# Side-chain preferences at an antibody interface with a Campylobacter MIP18 family-like protein

A loop glutamate, flanked by a proline and an isoleucine, is the most distinctive residue of this site on the MIP18 family-like domain-containing protein from Campylobacter. Much of its neighbourhood, which includes another loop and nearby helices, is nonpolar. The binder is an antibody Fv, numbered sequentially along each chain. All structures here are computed, so every effect on binding is a prediction rather than a measurement.

Target sequence: MIDKIYNELSKVVDPEIGFDIVSLGLIYDVKMQGDKAIVTMTFSTKSCPLHELILEWVQNAVQNVAKECEINLVWEPAWDISMAKEEVRNQLR

Starting heavy and light chains: VH: EVQLVQSGAEVKKPGSSVKVSCKASGGSIRNFAISWVRQAPGQGLEWMGVIILLFDRIDYAQKFQGRVTITADESTSTAYMELSSLRSEDTAVYYCARGKSGLQLISFSYWGQGTLVTVSS VL: NFMLTQPHSVSESPGKTVTISCTRSSGSITSALVQWYQQRPGSAPTTVIYRTSNRPSGVPDRFSGSIDSSSNSASLTISGLKTEDEADYYCQSFDLRKFIYVFGGGTKLTVL

A model of the two together, with the target as the first chain:
């Protein structure tokens, strides 16, 4: 189940940065509580009008394979570029 | 450096089709969202559609739905836009464009040089 | 769907400041981001402002972008006008729930 959720999350793109949220390292944790998936995640900046849209895309993606989704949006630890996969870092530098 | 190089100008008759190519140099087209934008003489910019090879996704502007086909060939790093049932009002410069990096969807940072398509009898 | 309305033309003298407006017809201007493009005759557009107020590398700091939620508009401001700034300027925004991209009608800037 967790692996299926990560596969779905990899289809969600941050439209400002242009890479999927898993490759960017924006997903901190995924766990199941019964039929509910709990996704702990962050964003690269606190101020963006597209955050609510991205959160909706996350919820829809997870609910393709889980009955319910709860998003735990956190700001600690703060995201930085070292959390992204190497191929993404190379394209951003 | 990333460059988008388009095919040359074309003159077409009404009712025919045109296929414009857009080759990405210095990189793979697979990891980019490639959009098509046109500009009729003396007019503004008009978005036509986008292809995203990595996600096997294509979206068209409603105005062009049914007449436009956007495709790509990863092996040649080339995107194509085909517009059918041409009319005189389709006379325009056709541009391909992409975001600054990867699958960025908010802006058009790199543009091809444009392809003039003239539709006349 | 929404429209972005720009003045057809603006003019101003070298060294002065000009502001080009971009008004959104429906939905809030703050619900998305606004880009600005410069286009010289015979050339493809180039970005002068992205994400409402950010300048790409190589764009002079005399170009600035802003929004005004009360008038539901964005603005491109060019200070210290130069004759090389004479061009067409387009705003652009989007609705990514519908995958719609919209350009303004364009503004011809004349530097007299």
């Amino acid at each position: 189940m967790i692996d299926k959720i990560y596969n779905e999350l990899s289809k969600v793109v941050d439209p400002e940065i242009g890479f999927d949220i898993v490759s960017l390292g924006l997903i901190y944790d995924v766990k199941m509580q019964g039929d509910k998936a709990i996704v702990t995640m962050t964003f690269s900046t606190k101020s963006c009008p597209l955050h609510e849209l991205i959160l909706e895309w996350v919820q829809n993606a997870v609910q393709n394979v889980a009955k319910e989704c709860e998003i735990n949006l956190v700001w600690e630890p703060a995201w930085d570029i070292s959390m992204a996969k190497e191929e993404v870092r190379n394209q951003l530098r | 450096e990333v460059q988008l190089v388009q095919s040359g100008a074309e003159v077409k008759k009404p009712g025919s089709s045109v296929k414009v190519s857009c080759k990405a140099s210095g990189g793979s087209i697979r990891n980019f969202a490639i959009s098509w934008v046109r500009q009729a003489p003396g007019q503004g910019l008009e978005w036509m559609g986008v292809i995203i090879l990595l996600f096997d996704r294509i979206d068209y502007a409603q105005k062009f739905q049914g007449r436009v086909t956007i495709t790509a060939d990863e092996s040649t790093s080339t995107a194509y836009m085909e517009l059918s049932s041409l009319r005189s009002e389709d006379t325009a410069v056709y541009y391909c464009a992409r975001g600054k990096s990867g699958l960025q969807l908010i802006s058009f940072s790199y543009w091809g040089q444009g392809t003039l398509v003239t539709v006349s009898s | 769907n929404f429209m972005l309305t720009q003045p057809h033309s603006v003019s101003e003298s070298p060294g002065k400041t000009v502001t080009i407006s971009c008004t959104r017809s429906s939905g809030s201007i703050t619900s998305a981001l606004v880009q600005w493009y410069q286009q010289r005759p015979g050339s493809a557009p180039t970005t002068v402002i992205y994400r409402t107020s950010n300048r790409p590398s190589g764009v002079p700091d005399r170009f600035s972008g802003s929004i005004d939620s009360s008038s539901n508009s964005a603005s491109l401001t060019i200070s210290g006008l130069k004759t090389e700034d004479e061009a067409d300027y387009y705003c652009q925004s989007f609705d990514l729930r519908k995958f719609i991209y919209v350009f303004g009608g364009g503004t011809k800037l004349t530097v007299l």

In the starting model, the heavy CDR-H3 loop follows the target from Pro15 to Gly18 and hydrogen bonds to its backbone. The glutamate, target Glu16, forms a salt bridge with light Arg51. Light CDR-L1 and CDR-L3 cover the target surface from Pro49 to Trp57, while heavy CDR-H2 reaches target Val13. Each mutant is made from, and compared with, the best design so far, which at first is the starting design.

## The light-chain face

Predicted binding strength for the light L96Y mutant is lower than for the starting design. Light Leu96, in CDR-L3, rests against target Pro15 and Trp57, whose rings suit a branched aliphatic side chain. Tyrosine is longer and has a polar tip, so it may fit poorly there, although the mutant cannot be placed reliably on the target. Leucine stays.

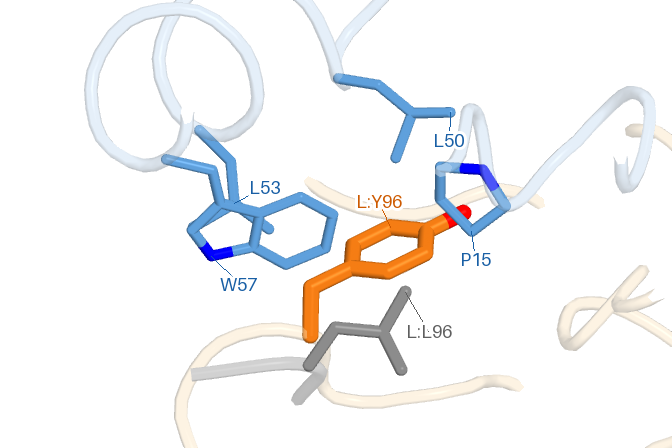
Light L96Y, with the old side chain in gray, the new one in orange, and target Pro15, Leu50, Leu53 and Trp57 in blue. Here and below, any dashes link polar atoms that lie close in one sampled model; the description keeps to bonds found in a majority of the models.

For the light R51Y mutant, the computed affinity declines. Light Arg51, in CDR-L2, supplies the positive charge that pairs with target Glu16, and a neutral tyrosine cannot form that salt bridge. Loss of the charge pair is a plausible cause, but the modelled complex is too uncertain to confirm it. Arginine is retained.

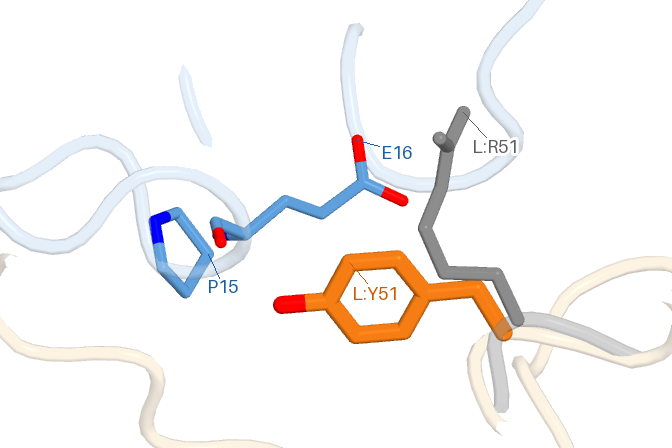
Light R51Y, overlaid on the earlier design's pose, with target Pro15 and Glu16.

The light L33V mutant is predicted to bind more weakly than the best design so far. Light Leu33, in CDR-L1, touches target Glu16 and Pro49, spanning the gap between their loops. Valine is shorter and branches close to the backbone, so it may lack the reach for this role. Its own contacts are unresolved, and the replacement is dropped.

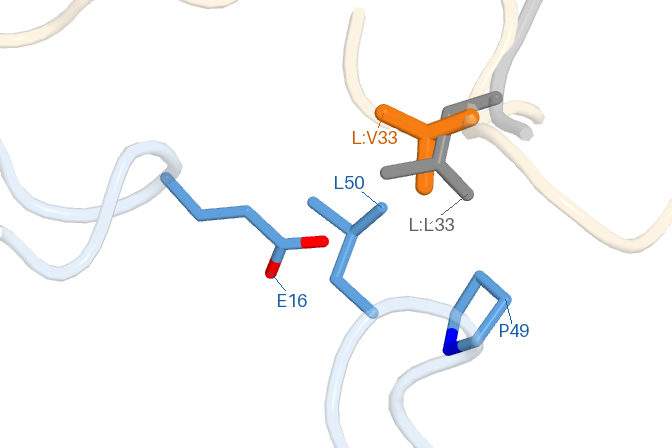
Light L33V beside target Glu16, Pro49 and Leu50.

With light F94L, modelled binding strength falls below that of the best design so far. Light Phe94, in CDR-L3, lies against Leu50 on a target helix. Leucine preserves the hydrophobic character but offers less surface than the flat ring, which may leave that target residue less well covered. No dependable structure of the mutant complex is available, and phenylalanine remains.

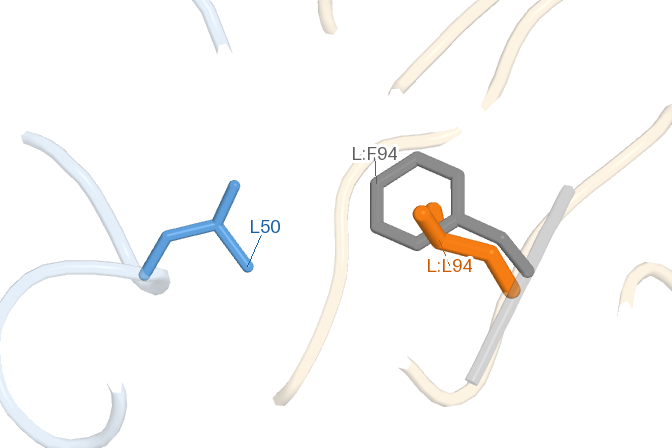
Light F94L beside target Leu50.

## Along the target's glutamate loop

For the heavy L103Q mutant, the predicted affinity drops. Heavy Leu103, in CDR-H3, contacts target Val13 and Gly18, and its backbone hydrogen bonds to the backbone of that glycine. Glutamine could in principle keep the bond, but it would bring a polar amide to a largely nonpolar spot. That cost is an inference, because the mutant's position is uncertain. The replacement is not kept.

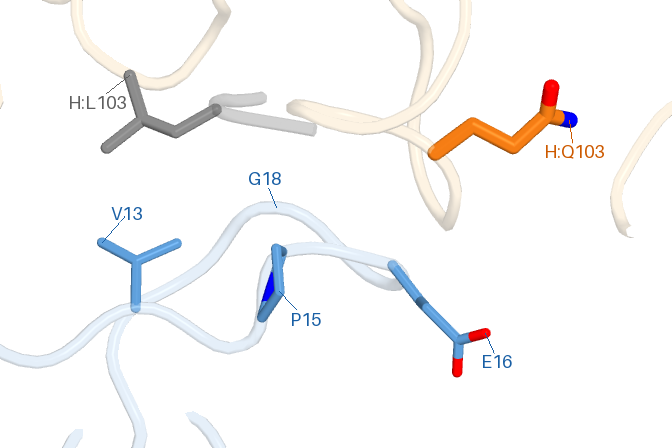
Heavy L103Q, superposed on the earlier design's pose, with target Val13, Pro15, Glu16 and Gly18.

The heavy L105W mutant is expected to bind far more weakly than the best design so far. Heavy Leu105, in CDR-H3, holds target Pro15 through both side-chain packing and a hydrogen bond between backbones. A bulky indole may push the loops apart and disrupt these interactions together, though the model settles on no trustworthy arrangement. Leucine stays.

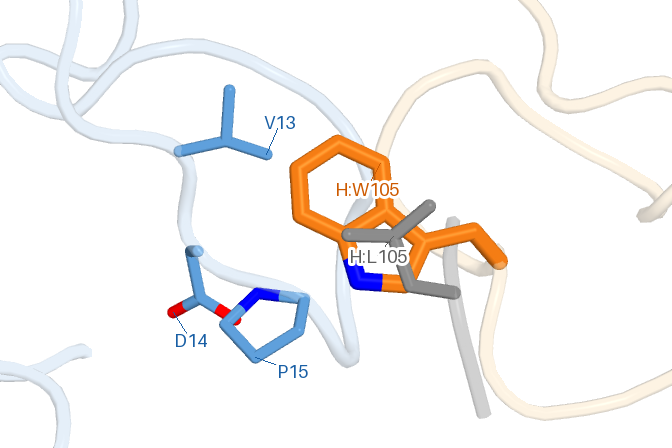
Heavy L105W, overlaid on the earlier design's pose, with target Val13, Asp14 and Pro15.

Computed binding strength for heavy G102Y is lower than for the best design so far. Heavy Gly102, in CDR-H3, only grazes target Gly18 and Phe19. Such light contact need not mean there is room for a ring, and glycine also permits backbone angles that other residues disfavor. Either crowding or loop strain could be responsible, and the uncertain mutant model cannot separate them. Glycine is retained.

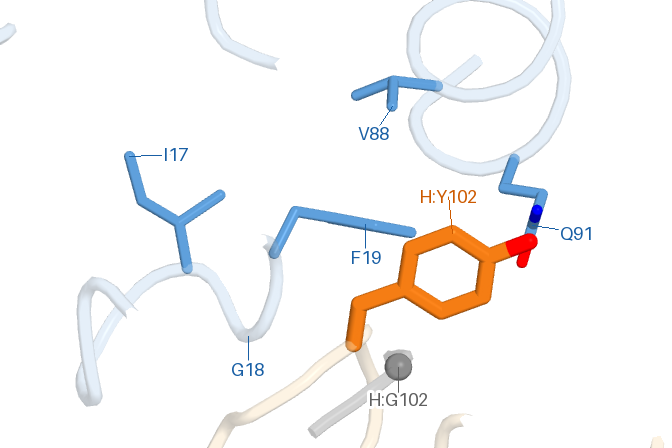
Heavy G102Y, superposed on the earlier design's pose, with target Ile17, Gly18, Phe19, Val88 and Gln91.

For the light L33K mutant, the modelled affinity declines. Light Leu33 makes nonpolar contact with target Glu16 and Pro49. Lysine might seem a natural partner for the glutamate, but light Arg51 already fills that role, and another positive charge may be costly to bury nearby. The lysine's contacts cannot be assigned, and the starting design remains the best design so far.

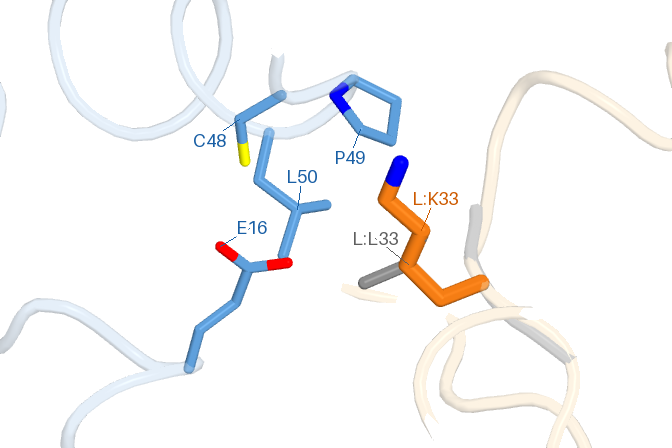
Light L33K, overlaid on the earlier design's pose, with target Glu16, Cys48, Pro49 and Leu50.

The heavy Q104H mutant is predicted to bind about as strongly as the best design so far. Heavy Gln104, in CDR-H3, lies against target Glu16 and hydrogen bonds to its backbone. Histidine, with polar nitrogens at a similar reach, reproduces both interactions. Light Phe99 also gains contact with target Trp57, without an evident net benefit. Glutamine stays in place.

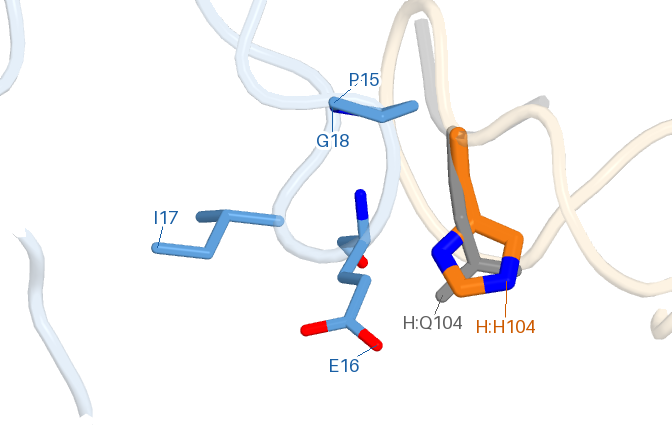
Heavy Q104H beside target Pro15, Glu16, Ile17 and Gly18.

Predicted binding strength for heavy L103A is higher than for the best design so far. Alanine gives up the leucine's packing against target Val13 and Gly18 but keeps the backbone hydrogen bond to Gly18. The contacts alone do not explain the gain. Taken with the glutamine result, it suggests that this position works mainly through its backbone, and that a small nonpolar side chain lets CDR-H3 settle more easily. Heavy L103A is carried forward.

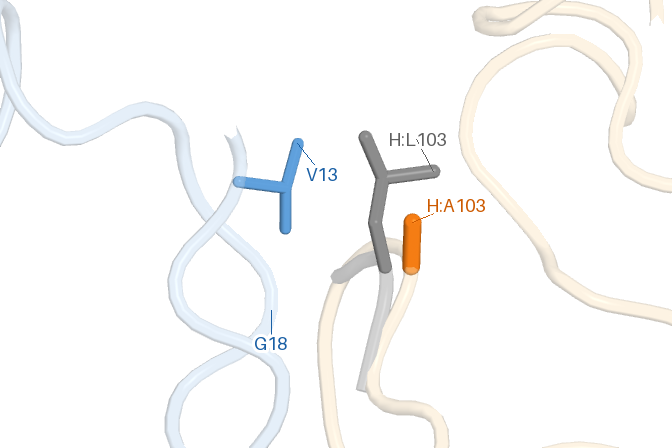
Heavy L103A beside target Val13 and Gly18.

## Around target Glu16 and Pro49

For the light S31E mutant, the computed affinity decreases. Light Ser31, in CDR-L1, makes only marginal contact with target Pro49 and Leu50, and glutamate does the same. The contacts therefore offer no clear explanation, although a carboxylate would find no charge partner in these nonpolar residues. Serine is retained.

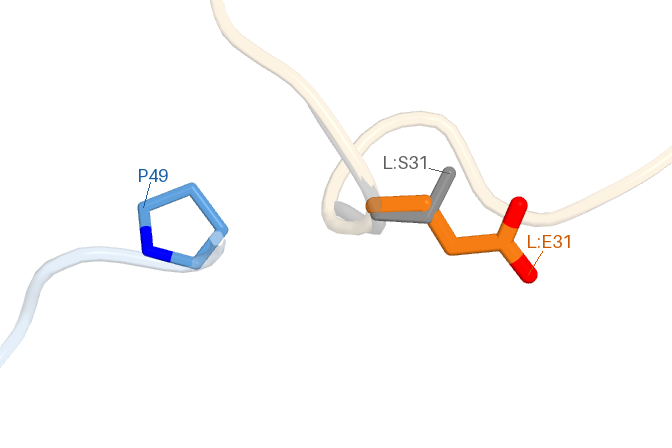
Light S31E beside target Pro49.

The heavy Q104Y mutant is expected to bind more weakly than the best design so far. Tyrosine still leans on target Glu16, but the hydrogen bond to that residue's backbone disappears. Glutamine and histidine both make the bond and perform alike, so its loss is the likely cause. The tyrosine hydroxyl probably sits too far out to substitute, and glutamine remains.

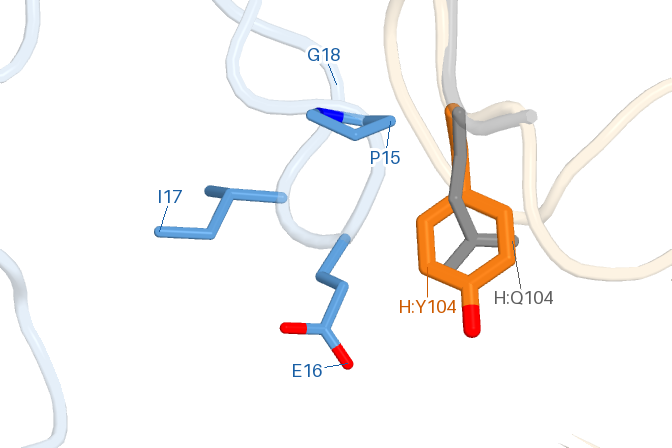
Heavy Q104Y beside target Pro15, Glu16, Ile17 and Gly18.

With light L33Y, modelled binding strength rises above that of the best design so far. Tyrosine preserves the leucine's contacts with target Glu16 and Pro49, extends to target Cys48, and adds a hydrogen bond to Glu16. Elsewhere, light Phe99 comes against target Trp57. The ring appears to cover the space between the target loops while its hydroxyl offers a neutral polar partner, a combination that neither valine nor lysine provides. Light L33Y joins heavy L103A in the best design so far.

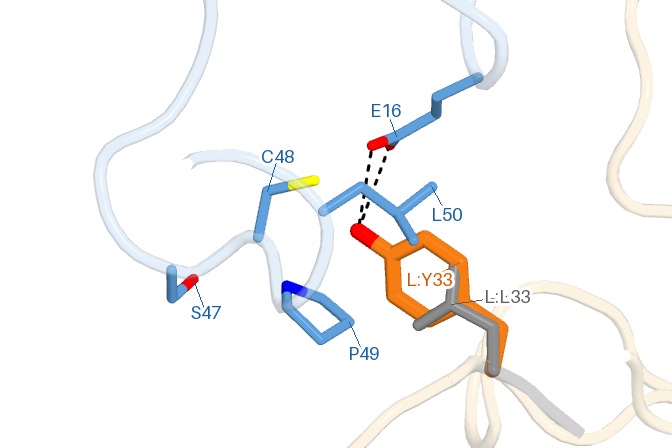
Light L33Y beside target Glu16, Ser47, Cys48, Pro49 and Leu50.

For the heavy I106F mutant, the predicted affinity falls sharply. Heavy Ile106, in CDR-H3, presses against target Glu16 in a region where heavy and light loops converge. A rigid phenyl ring may be too large or too flat for the space that isoleucine fills, despite being hydrophobic as well. The mutant's binding geometry is unresolved, and isoleucine stays.

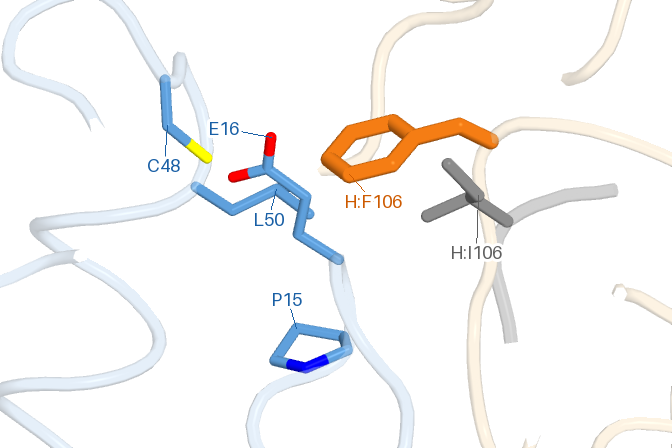
Heavy I106F beside target Pro15, Glu16, Cys48 and Leu50.

The light R51K mutant is computed to bind about as well as the best design so far. In the current model, light Arg51 both lies against target Glu16 and forms a salt bridge with it, and lysine maintains each interaction. Set beside the tyrosine result, this suggests that a positive charge on a long, flexible side chain matters more than the particular group carrying it. With no advantage to the replacement, arginine is kept.

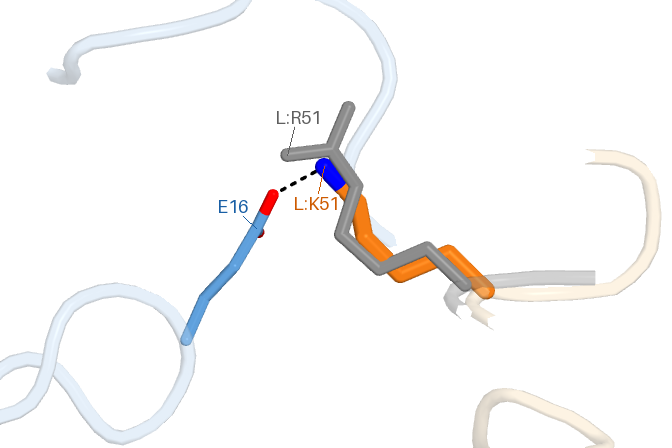
Light R51K beside target Glu16.

Predicted binding strength for heavy I106K is far lower than for the best design so far. The replacement exchanges isoleucine's compact nonpolar contact with target Glu16 for a long, charged side chain, and no reliable complex emerges. Proximity to the glutamate evidently does not guarantee a useful salt bridge. Since phenylalanine is also very unfavorable, the position seems to require both modest size and hydrophobicity. Isoleucine is retained.

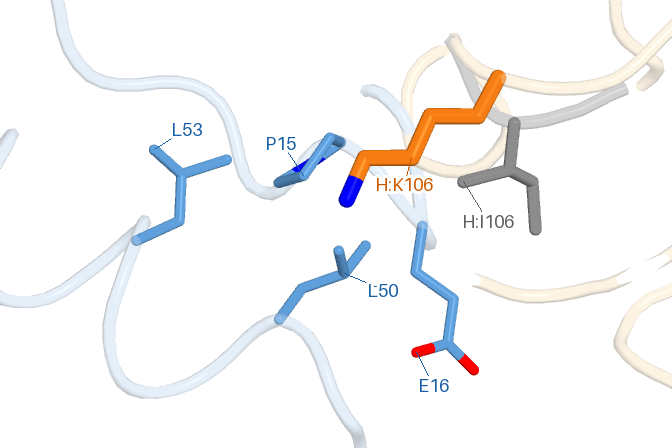
Heavy I106K, superposed on the earlier design's pose, with target Pro15, Glu16, Leu50 and Leu53.

For the light Y33I mutant, the modelled affinity declines steeply. Isoleucine still contacts target Glu16 and Pro49 and also meets target Leu50, but it loses the hydrogen bond to Glu16 and the contact with target Cys48. Aliphatic packing apparently cannot replace the reach and hydroxyl of tyrosine, in agreement with the leucine and valine results. Tyrosine stays.

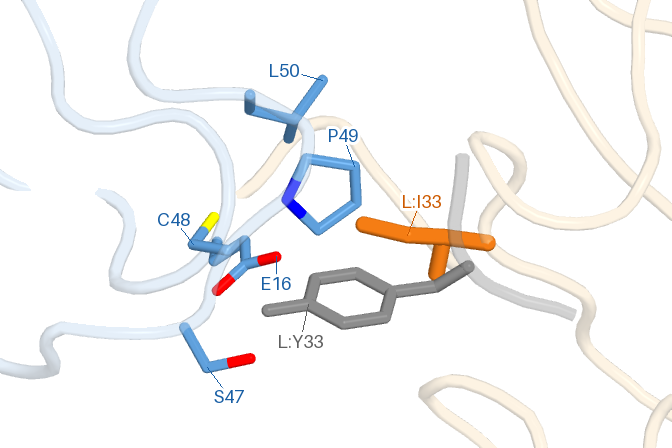
Light Y33I beside target Glu16, Ser47, Cys48, Pro49 and Leu50.

## The heavy CDR-H2 edge

The heavy F55M mutant is predicted to bind more strongly than the best design so far. Heavy Phe55 contacts target Val13, whereas methionine reaches both Val13 and target Trp57. Its flexible thioether side chain may adapt to this surface better than a rigid ring, and sulfur often sits favorably against aromatic groups.

The surrounding contacts shift as well. Heavy Leu54 meets target Val13, heavy Asp56 forms a salt bridge with target Lys11, and light Leu96 touches target Leu53. Light Arg51 and Arg97 lose their packing against target Glu16 and Leu53, respectively, while keeping their salt bridges. The gain may therefore reflect a broader adjustment as well as the methionine's own contacts. Heavy F55M is carried forward.

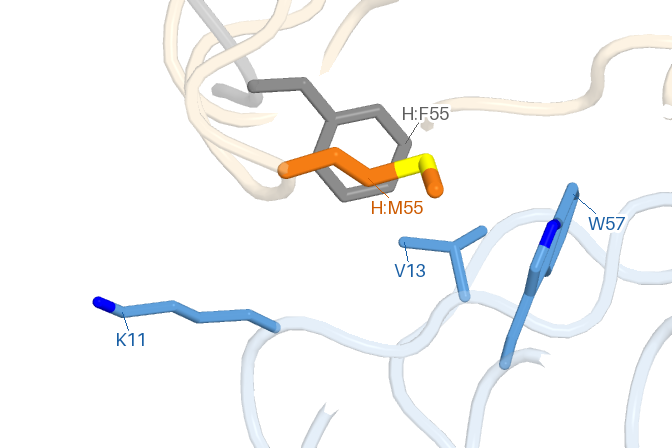
Heavy F55M beside target Lys11, Val13 and Trp57.

## The interface as a whole

The best design overall combines heavy F55M/L103A with light L33Y. It is predicted to bind far more strongly than the starting design, and its interface is modelled with confidence.

Final heavy and light chains: VH: EVQLVQSGAEVKKPGSSVKVSCKASGGSIRNFAISWVRQAPGQGLEWMGVIILLMDRIDYAQKFQGRVTITADESTSTAYMELSSLRSEDTAVYYCARGKSGAQLISFSYWGQGTLVTVSS VL: NFMLTQPHSVSESPGKTVTISCTRSSGSITSAYVQWYQQRPGSAPTTVIYRTSNRPSGVPDRFSGSIDSSSNSASLTISGLKTEDEADYYCQSFDLRKFIYVFGGGTKLTVL

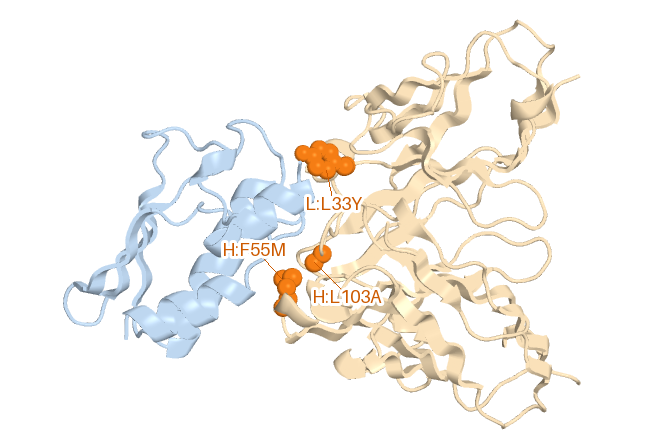
The whole final complex, with the target in pale blue, the binder in pale orange, and the side chains of heavy F55M/L103A and light L33Y as orange spheres.

The predictions favor a binder that surrounds target Glu16 with complementary partners. Light position 51 needs a positive charge, from either arginine or lysine. Light position 33 does best with tyrosine, which hydrogen bonds to the glutamate while covering target Pro49. Heavy position 106 prefers the compact, nonpolar isoleucine.

Along the target loop, the models favor preserving the hydrogen bonds that heavy positions 101, 103, 104 and 105 make to its backbone. The preferred heavy residues are glycine at 102, alanine at 103, glutamine or histidine at 104, and leucine at 105. Around this core, heavy Met55 and light Phe94, Leu96 and Phe99 cover the target's hydrophobic surface. Heavy Asp56 and light Arg97 add salt bridges to target Lys11 and Glu56, although no mutant tests them directly.

The predictions disfavor large aromatic replacements at heavy positions 102, 104, 105 and 106 and at light positions 51 and 96. They also argue against aliphatic residues in place of the rings at light 33 and 94, glutamine at heavy 103, and glutamate at light 31. Lysine is disfavored at light 33 and heavy 106, even though both positions adjoin the target's glutamate.